# Side-chain replacements in a minibinder against the phosphate-binding protein PstS

The binder covers an exposed β-strand and the neighbouring helices of PstS, the periplasmic phosphate-binding protein of an ABC transporter from Enterobacteriaceae. All structures and outcomes described here are computed predictions of the interface, not measurements.

Target sequence: MIYTPFAREAFVFIVNADNPVNSLTEQQVRDIFSGAITNWRTVGGNDQEIQTWQRPEDSGSQTVMQSQVMKNVRMISPQETEVASMMEGMIKVVAEYRNTNNAIGYTFRYYATQMNDDKNIKLLAINGIAPTAENIRNGKYPYIVDAFMVTRENTTSETQKIVGVVFNAAGTEFGGRCRLCPDV

Starting 67-residue binder: MEKALKKAKEVLDKEDVDLVLVMADDDGKVAYAIYSKKDKGFKIKGYNEDFAEIFKPLIEKVKELLK

Predicted complex (target, then binder):
Amino acid sequence: MIYTPFAREAFVFIVNADNPVNSLTEQQVRDIFSGAITNWRTVGGNDQEIQTWQRPEDSGSQTVMQSQVMKNVRMISPQETEVASMMEGMIKVVAEYRNTNNAIGYTFRYYATQMNDDKNIKLLAINGIAPTAENIRNGKYPYIVDAFMVTRENTTSETQKIVGVVFNAAGTEFGGRCRLCPDV
Amino acid sequence: MEKALKKAKEVLDKEDVDLVLVMADDDGKVAYAIYSKKDKGFKIKGYNEDFAEIFKPLIEKVKELLK
């Protein structure tokens, strides 16, 4: 098997653009989603109750929450009205939560930057490290997911041409500055 | 990652294909995209909707470049 890294994606936390909080530590994220922190004041924000939003339990976002973010810490059991069944729904509830700007959710950076052109959300820094293309590529941002091409050792020249096309496509489509990462 | 790579090997062998794209964490929930010569494009397998949506713009660009 030959493994060829071609892209890197970030798992990000989003809040309304009007929320004054711009950064959380990894521990603060865990404390928010475990229920140990319940008011934005505790993390330097407004005196408002934090409204957490989750993805469905069997989603890819929830898998990353469990494995990379929460690890051994149990998440809040969400009410049915606190689960965004579609990723666009996650972005919408954070952008449009009408009575306060107190929601926090999570998504992949692709969704937050490309799908809606919604300017009423912002991506939080983690440990003071913003999820920029540079900080994702160099590994300073903590929550990453890598993508690989997997081929057989004796693959055909036709398959190698497709590999090259994938590289070109990844460099173009991820023009949000997250280019191919160094060898993994 | 080891779980993801093991799954990718199973997909290559089961589907008799030569190229798979993989996006995964260490917990083994993954998306795979299998290159199909018939369709001149990728099919998504090992379904996880969040990861699959990340692959879609890439897959569409590859299809465009292969036309």

The binder's first strand pairs with the target backbone at Phe148 and Val150, flanked by contacts from both binder helices. Each candidate is made from, and compared with, the best design so far, called the baseline. Replacements are always in the binder.

## Asp13 to Gln, Asp50 to Leu, Lys61 to Asp

This candidate is predicted to be neutral. Gln13 gives up a salt bridge to target Arg152. Leu50 still touches target Phe108, but cannot reproduce the aspartate's bonds to target Arg55 and Ser61. Asp61 forms a salt bridge with target Arg179, which may partly compensate. The baseline stays.

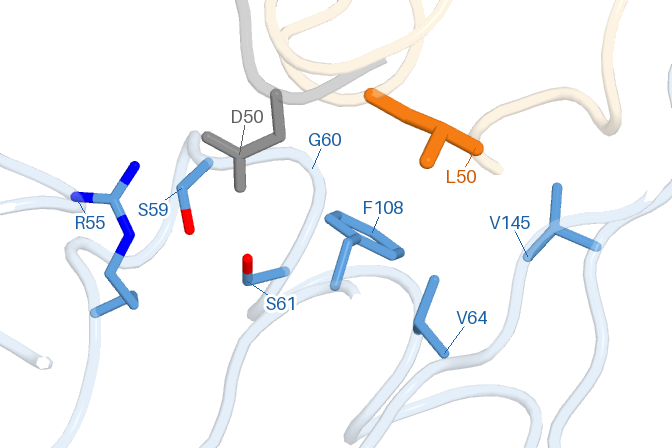
Asp50 to Leu near target Arg55, Ser61 and Phe108, with the old side chain gray, the new one orange and target residues blue. Here and below, any dashes link polar atoms that lie close in one sampled model; the text follows the consensus of the predictions, so the two can differ.

## Asp25 to Tyr, Lys29 to Glu, Leu65 to Met

Predicted binding is essentially unchanged, and so is the baseline. The larger Tyr25 lies against target Val64, Ser67 and Gln68, hydrogen bonding to the serine. However, positions 25 and 29 both leave target Thr63, so the gain may be only an exchange. Met65 keeps the leucine's partners.

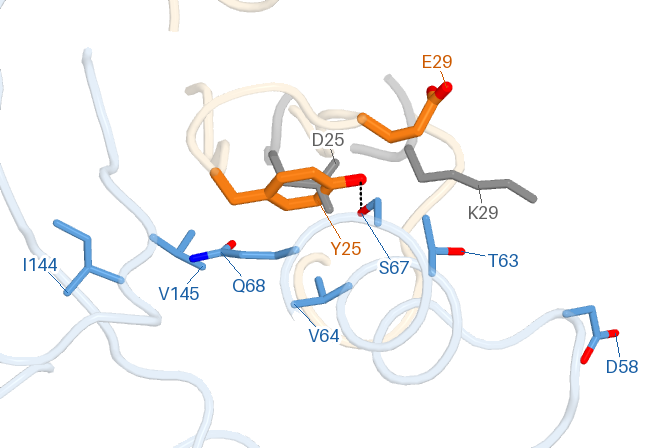
Asp25 to Tyr and Lys29 to Glu near target Thr63, Val64, Ser67 and Gln68.

## Leu21 to Ile, Val22 to Arg, Pro57 to His

These replacements are computed to be favorable, and all enter the baseline. In the second helix, Pro57 only rests against target Tyr110, whereas His57 also hydrogen bonds to it and reaches target Gln114 and Met115. A polar ring plausibly suits these partly polar neighbours. Arg22 adds packing on target Phe148 and may share the credit, while Ile21 preserves the existing hydrophobic contacts.

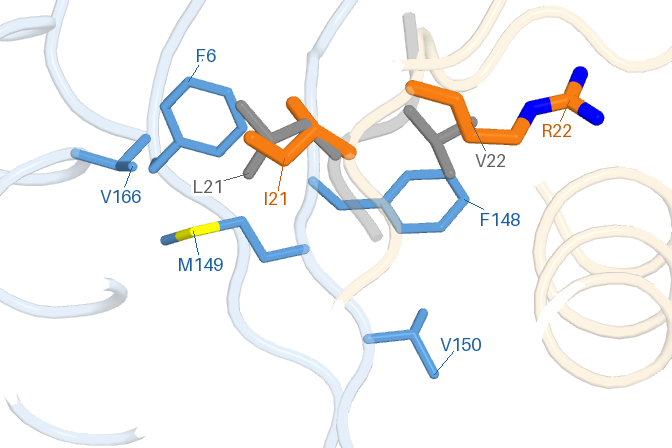
Leu21 to Ile and Val22 to Arg beside target Phe6, Phe148, Met149 and Val166.

## Arg22 to Trp, Asp50 to His

The pair is expected to hurt and is dropped. Trp22 makes the same target contacts as arginine. His50 sits against target Met87, Phe108 and Tyr111 but loses the bonds to Arg55 and Ser61. That loss may contribute, although the Leu50 candidate tolerates it, and the bulky tryptophan could also be responsible.

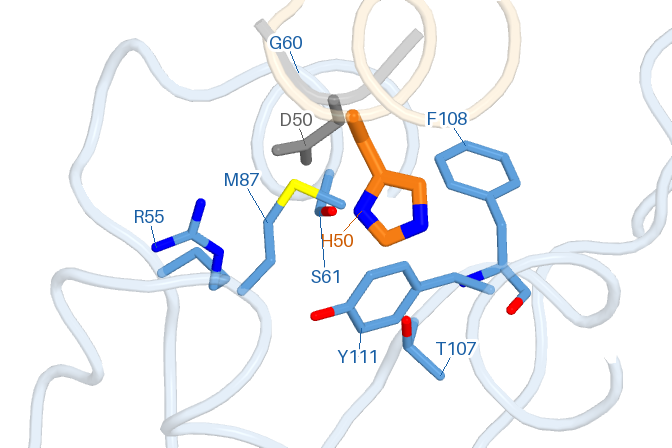
Asp50 to His among target Arg55, Ser61, Met87, Phe108 and Tyr111.

## Met1 to Asn, Leu5 to Phe, Ala8 to Lys, Lys9 to Glu

By the model, this candidate is about as likely to bind as the baseline, which is retained. In the first helix, Phe5 covers target Tyr3 and Phe148 as leucine does. Asn1 and Lys8 shed hydrophobic contacts, perhaps balanced by a hydrogen bond from Glu9 to target Tyr3.

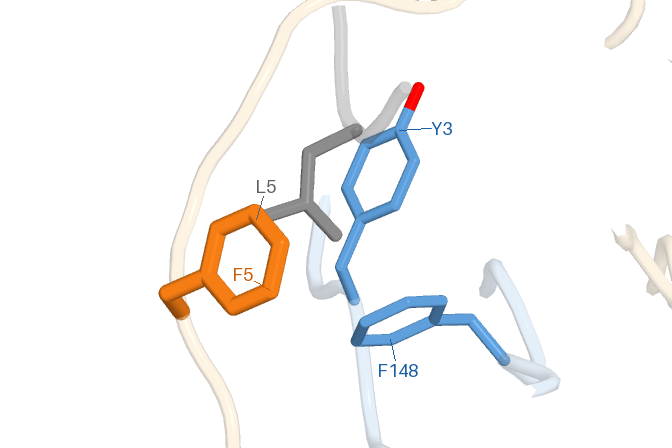
Leu5 to Phe beside target Tyr3 and Phe148, with the old binder laid onto the new pose.

## Leu19 to Ile, Asp27 to Lys, Val62 to Ile

Predicted binding is weaker, so none is kept. Ile19, in the pairing strand, extends its contacts to target Thr159 and Ile162. Lys27 only grazes the target, and Ile62 keeps the valine's partners. These local contacts do not explain the decline, although binder Ala4 and Ala8 also lose touch with target Phe148.

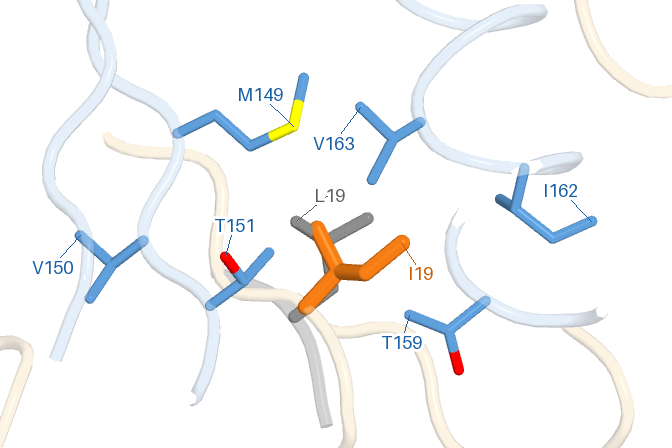
Leu19 to Ile among target Met149, Thr151, Thr159, Ile162 and Val163.

## Lys37 to Glu, Leu65 to Gln

The pair is predicted to be beneficial and joins the baseline. In a binder loop, Lys37 merely touches target Glu158, while Glu37 hydrogen bonds to target Thr156 and Thr159, including the latter's backbone. A carboxylate accepts such bonds well, and the nearby like charge of Glu158 may be offset by its new salt bridge with binder Lys40. Gln65 still lies on target Val165 and Ala169, so the loop is the likelier source of the gain.

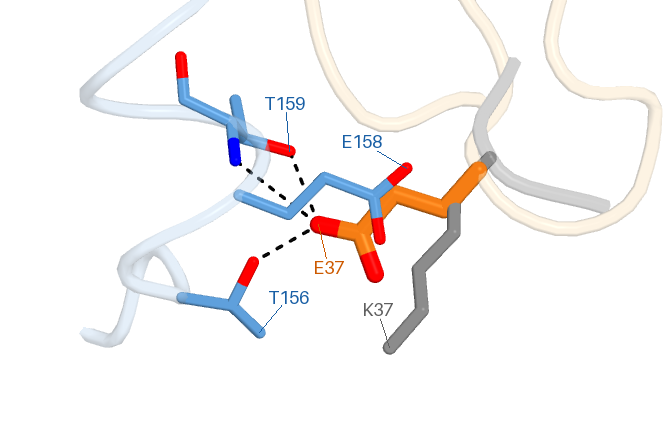
Lys37 to Glu beside target Thr156, Glu158 and Thr159.

## Met1 to Arg, Ala8 to Val, Asp16 to Ile, Lys61 to Arg

This candidate is much less likely to bind, by the model, and is discarded. Arg61 gains a salt bridge to target Glu173, but Arg1 leaves target Tyr3, and Ile16 has no lasting partner. Val8 retains target Val150 while losing Phe148, as do its neighbours Ala4 and Leu5. A less well seated first helix may therefore outweigh the added charge pair.

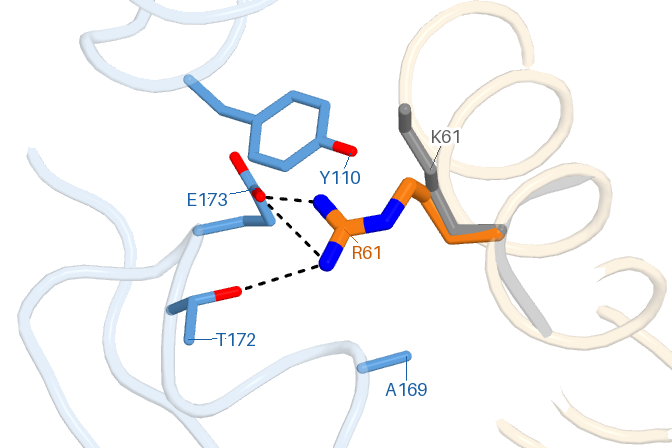
Lys61 to Arg near target Tyr110, Ala169 and Glu173.

## Leu19 to Ile, Ile21 to Leu, Arg22 to Val, Leu58 to Phe

Predicted binding is stronger, making this the new baseline. Leu58 touches only target Ala169 and Ala170; Phe58 additionally reaches Phe6, Tyr110, Val166, Glu173 and Phe174. Its ring appears to fill a largely hydrophobic, aromatic pocket better, though its effect is not isolated. Ile19 adds target Thr159, but also occurs in an earlier unfavorable candidate. Positions 21 and 22 revert to their starting residues with strand pairing intact.

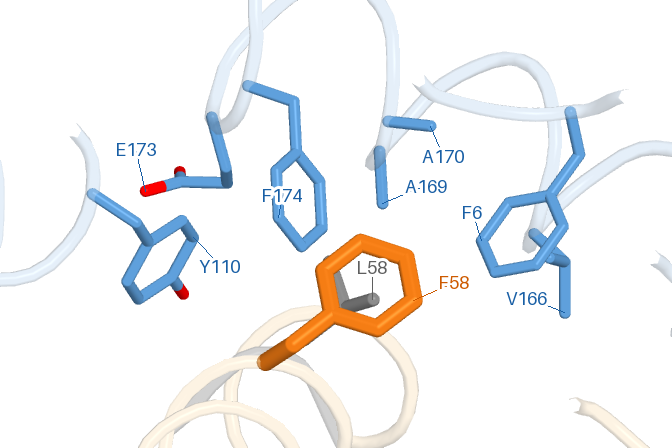
Leu58 to Phe among target Phe6, Tyr110, Val166, Ala169, Ala170 and Phe174.

## Leu12 to Ala, Lys40 to Gly

These truncations are predicted to be strongly deleterious and are rejected. Ala12 keeps target Met1 but loses the leucine's packing on Val150 and Thr151, along with a backbone hydrogen bond to Arg152. Gly40 removes the salt bridge to target Glu158 and may loosen the binder's third strand. Either change could account for the result.

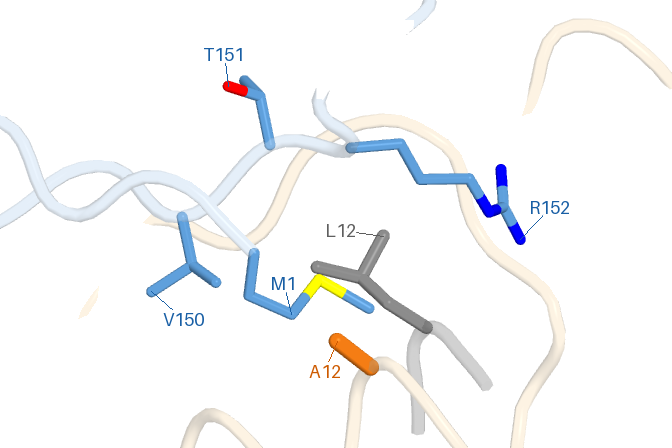
Leu12 to Ala beside target Met1, Val150, Thr151 and Arg152.

## Val17 to Leu, Tyr47 to Asp, Glu53 to Pro

The combination is computed to be unfavorable, and the baseline stands. Pro53 exchanges the glutamate's contacts with target Met87 and Met115 for Tyr111. Lacking an amide hydrogen, it may also distort the second helix. Leu17 preserves a backbone bond to target Arg152, although neighbouring Asp18 loses its salt bridge there. Neither residue at position 47 steadily touches the target.

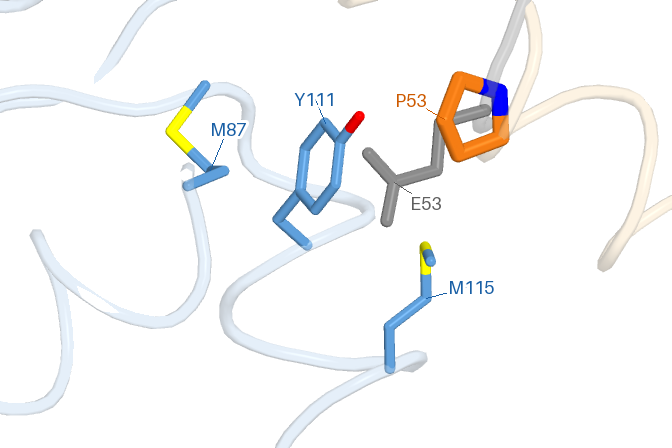
Glu53 to Pro near target Met87, Tyr111 and Met115.

## Leu5 to Val, Val20 to Ile, Asp25 to Gln, Leu66 to Lys

This set is expected to hurt considerably and is not adopted. The shorter Val5 loses target Phe148 and scarcely reaches Tyr3, while Lys66 brings a charge beside target Ile162 and leaves Val165. Poorer hydrophobic packing plausibly outweighs the hydrogen bonds that Gln25 makes to target Ser67 and Gln68 in place of Thr63. Ile20 maintains strand pairing.

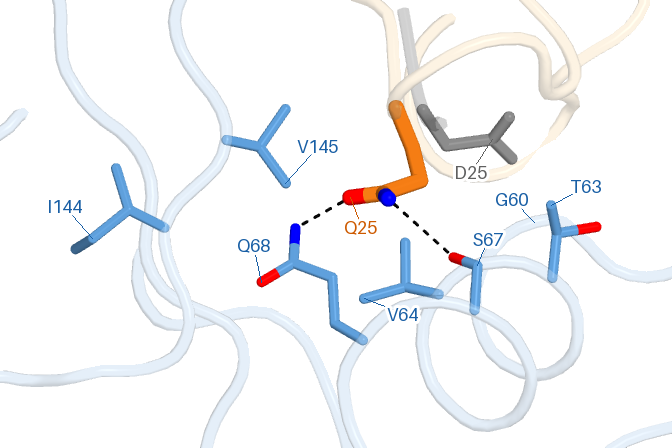
Asp25 to Gln near target Thr63, Val64, Ser67 and Gln68.

## Val17 to Leu, Glu53 to Pro

Predicted binding is far weaker, and the pair is set aside. Pro53 again trades the two target methionines for Tyr111, and binder Asp18 again loses target Arg152. The decline thus does not require Asp47. The contacts leave unexplained why it is milder when Asp47 is present.

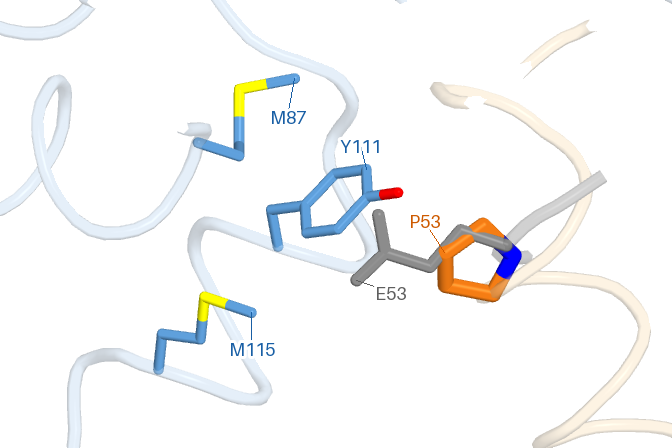
Glu53 to Pro with target Met87, Tyr111 and Met115.

## Val17 to Leu, Glu53 to Pro, Val62 to Ile

The model again finds the candidate much less likely to bind than the baseline, which remains. Leu17 and Pro53 repeat their contacts, and Ile62 touches target Val166 just as valine does. Its extra carbon brings no evident rescue, while binder Ile19 and Leu21 lose target Val163 and Val166, respectively.

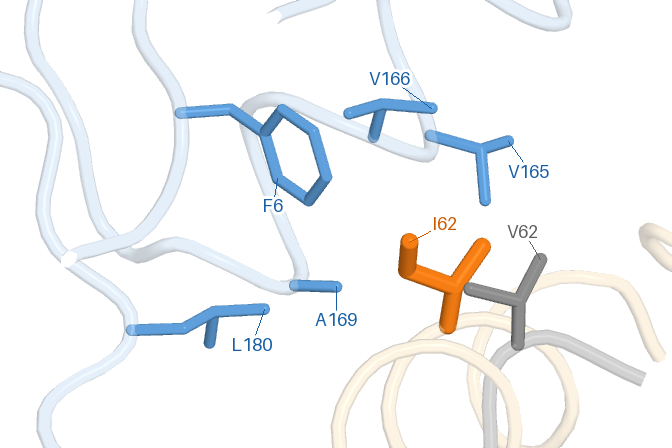
Val62 to Ile near target Phe6, Val165, Val166 and Ala169.

## Val20 to Ser, Val22 to Ser, Phe55 to His, Lys61 to Arg

These replacements are computed to be highly unfavorable, and none is carried forward. Both serines keep their backbone bonds to the target strand, but serine favors β-structure less than valine and may support the fold poorly. The more polar His55 loses the packing on target Phe6. Arg61 again pairs with target Glu173 without saving the candidate.

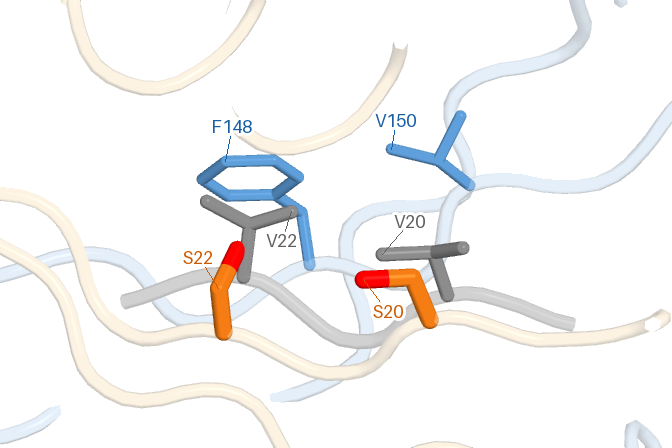
Val20 to Ser and Val22 to Ser opposite target Phe148 and Val150.

## Val17 to Leu, Asp27 to Lys, Ile59 to Leu

The set is predicted to be deleterious, leaving the baseline in place. Leu17 keeps its backbone bond to target Arg152, Lys27 only brushes target Thr63, and position 59 has no stable target contact before or after. These contacts offer no explanation. Leu17 is unfavorable here without Pro53, so proline cannot confidently take all the earlier blame.

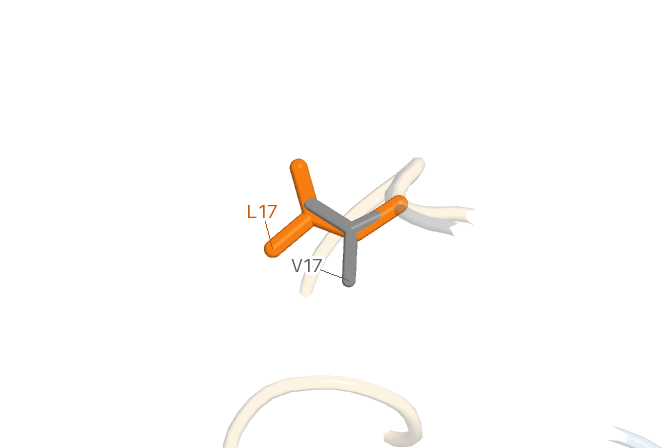
Val17 to Leu, with no target residue close enough to be drawn.

## Glu15 to Gln, Val17 to Glu, Ile19 to Val, Lys61 to Asn

This candidate is expected neither to help nor to hurt, and is not kept. The smaller Val19 holds target Met149 and Thr151 but loses Thr159, Ile162 and Val163. Possible compensation comes from Gln15 resting on target Arg152 and Asn61 hydrogen bonding to target Glu173. Glu17 retains the backbone bond to Arg152.

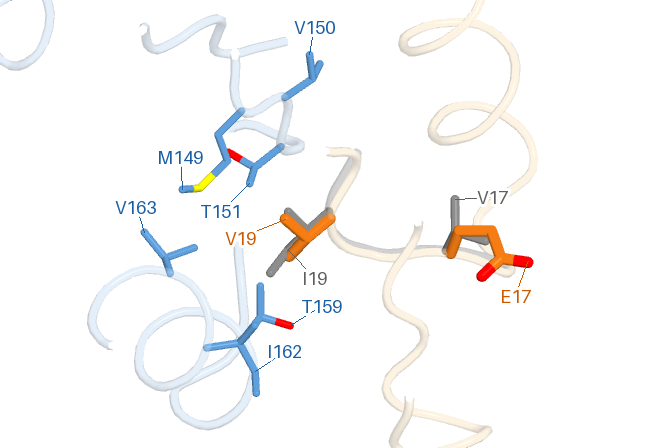
Ile19 to Val and Val17 to Glu, with target Met149, Thr151, Thr159, Ile162 and Val163.

## The final design and what the target favors

The best design carries Leu19 to Ile, Lys37 to Glu, Pro57 to His, Leu58 to Phe and Leu65 to Gln. Its predicted binding is far stronger than that of the starting binder, and its interface is modelled with confidence.

Final sequence: MEKALKKAKEVLDKEDVDIVLVMADDDGKVAYAIYSEKDKGFKIKGYNEDFAEIFKHFIEKVKEQLK

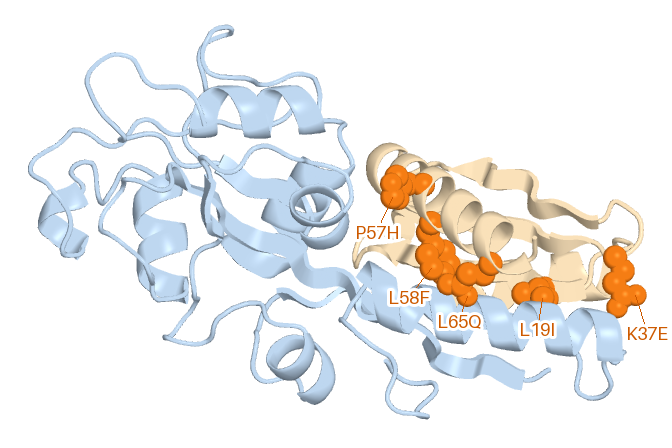
The whole final complex, with the target pale blue, the binder pale orange and side chains that differ from the start as orange spheres.

The predictions favor a hydrophobic binder strand at positions 19 to 22, paired with target Phe148 and Val150, and an aromatic ring at 58 in the pocket lined by target Phe6, Tyr110 and Phe174. Around these, they favor histidine at 57 against target Tyr110, glutamate at 37 for target Thr156 and Thr159, and lysine at 40 for target Glu158. Asp50 bonds to target Arg55 and Ser61, although one candidate loses it without penalty.

They also favor keeping substantial hydrophobic side chains at binder positions 5, 12, 55 and 66. Serines at 20 and 22, Pro53, Leu17, Lys27, Arg61 and Ile62 appear only in candidates with weaker predicted binding and are best avoided. Because replacements come in groups, these preferences remain inferences.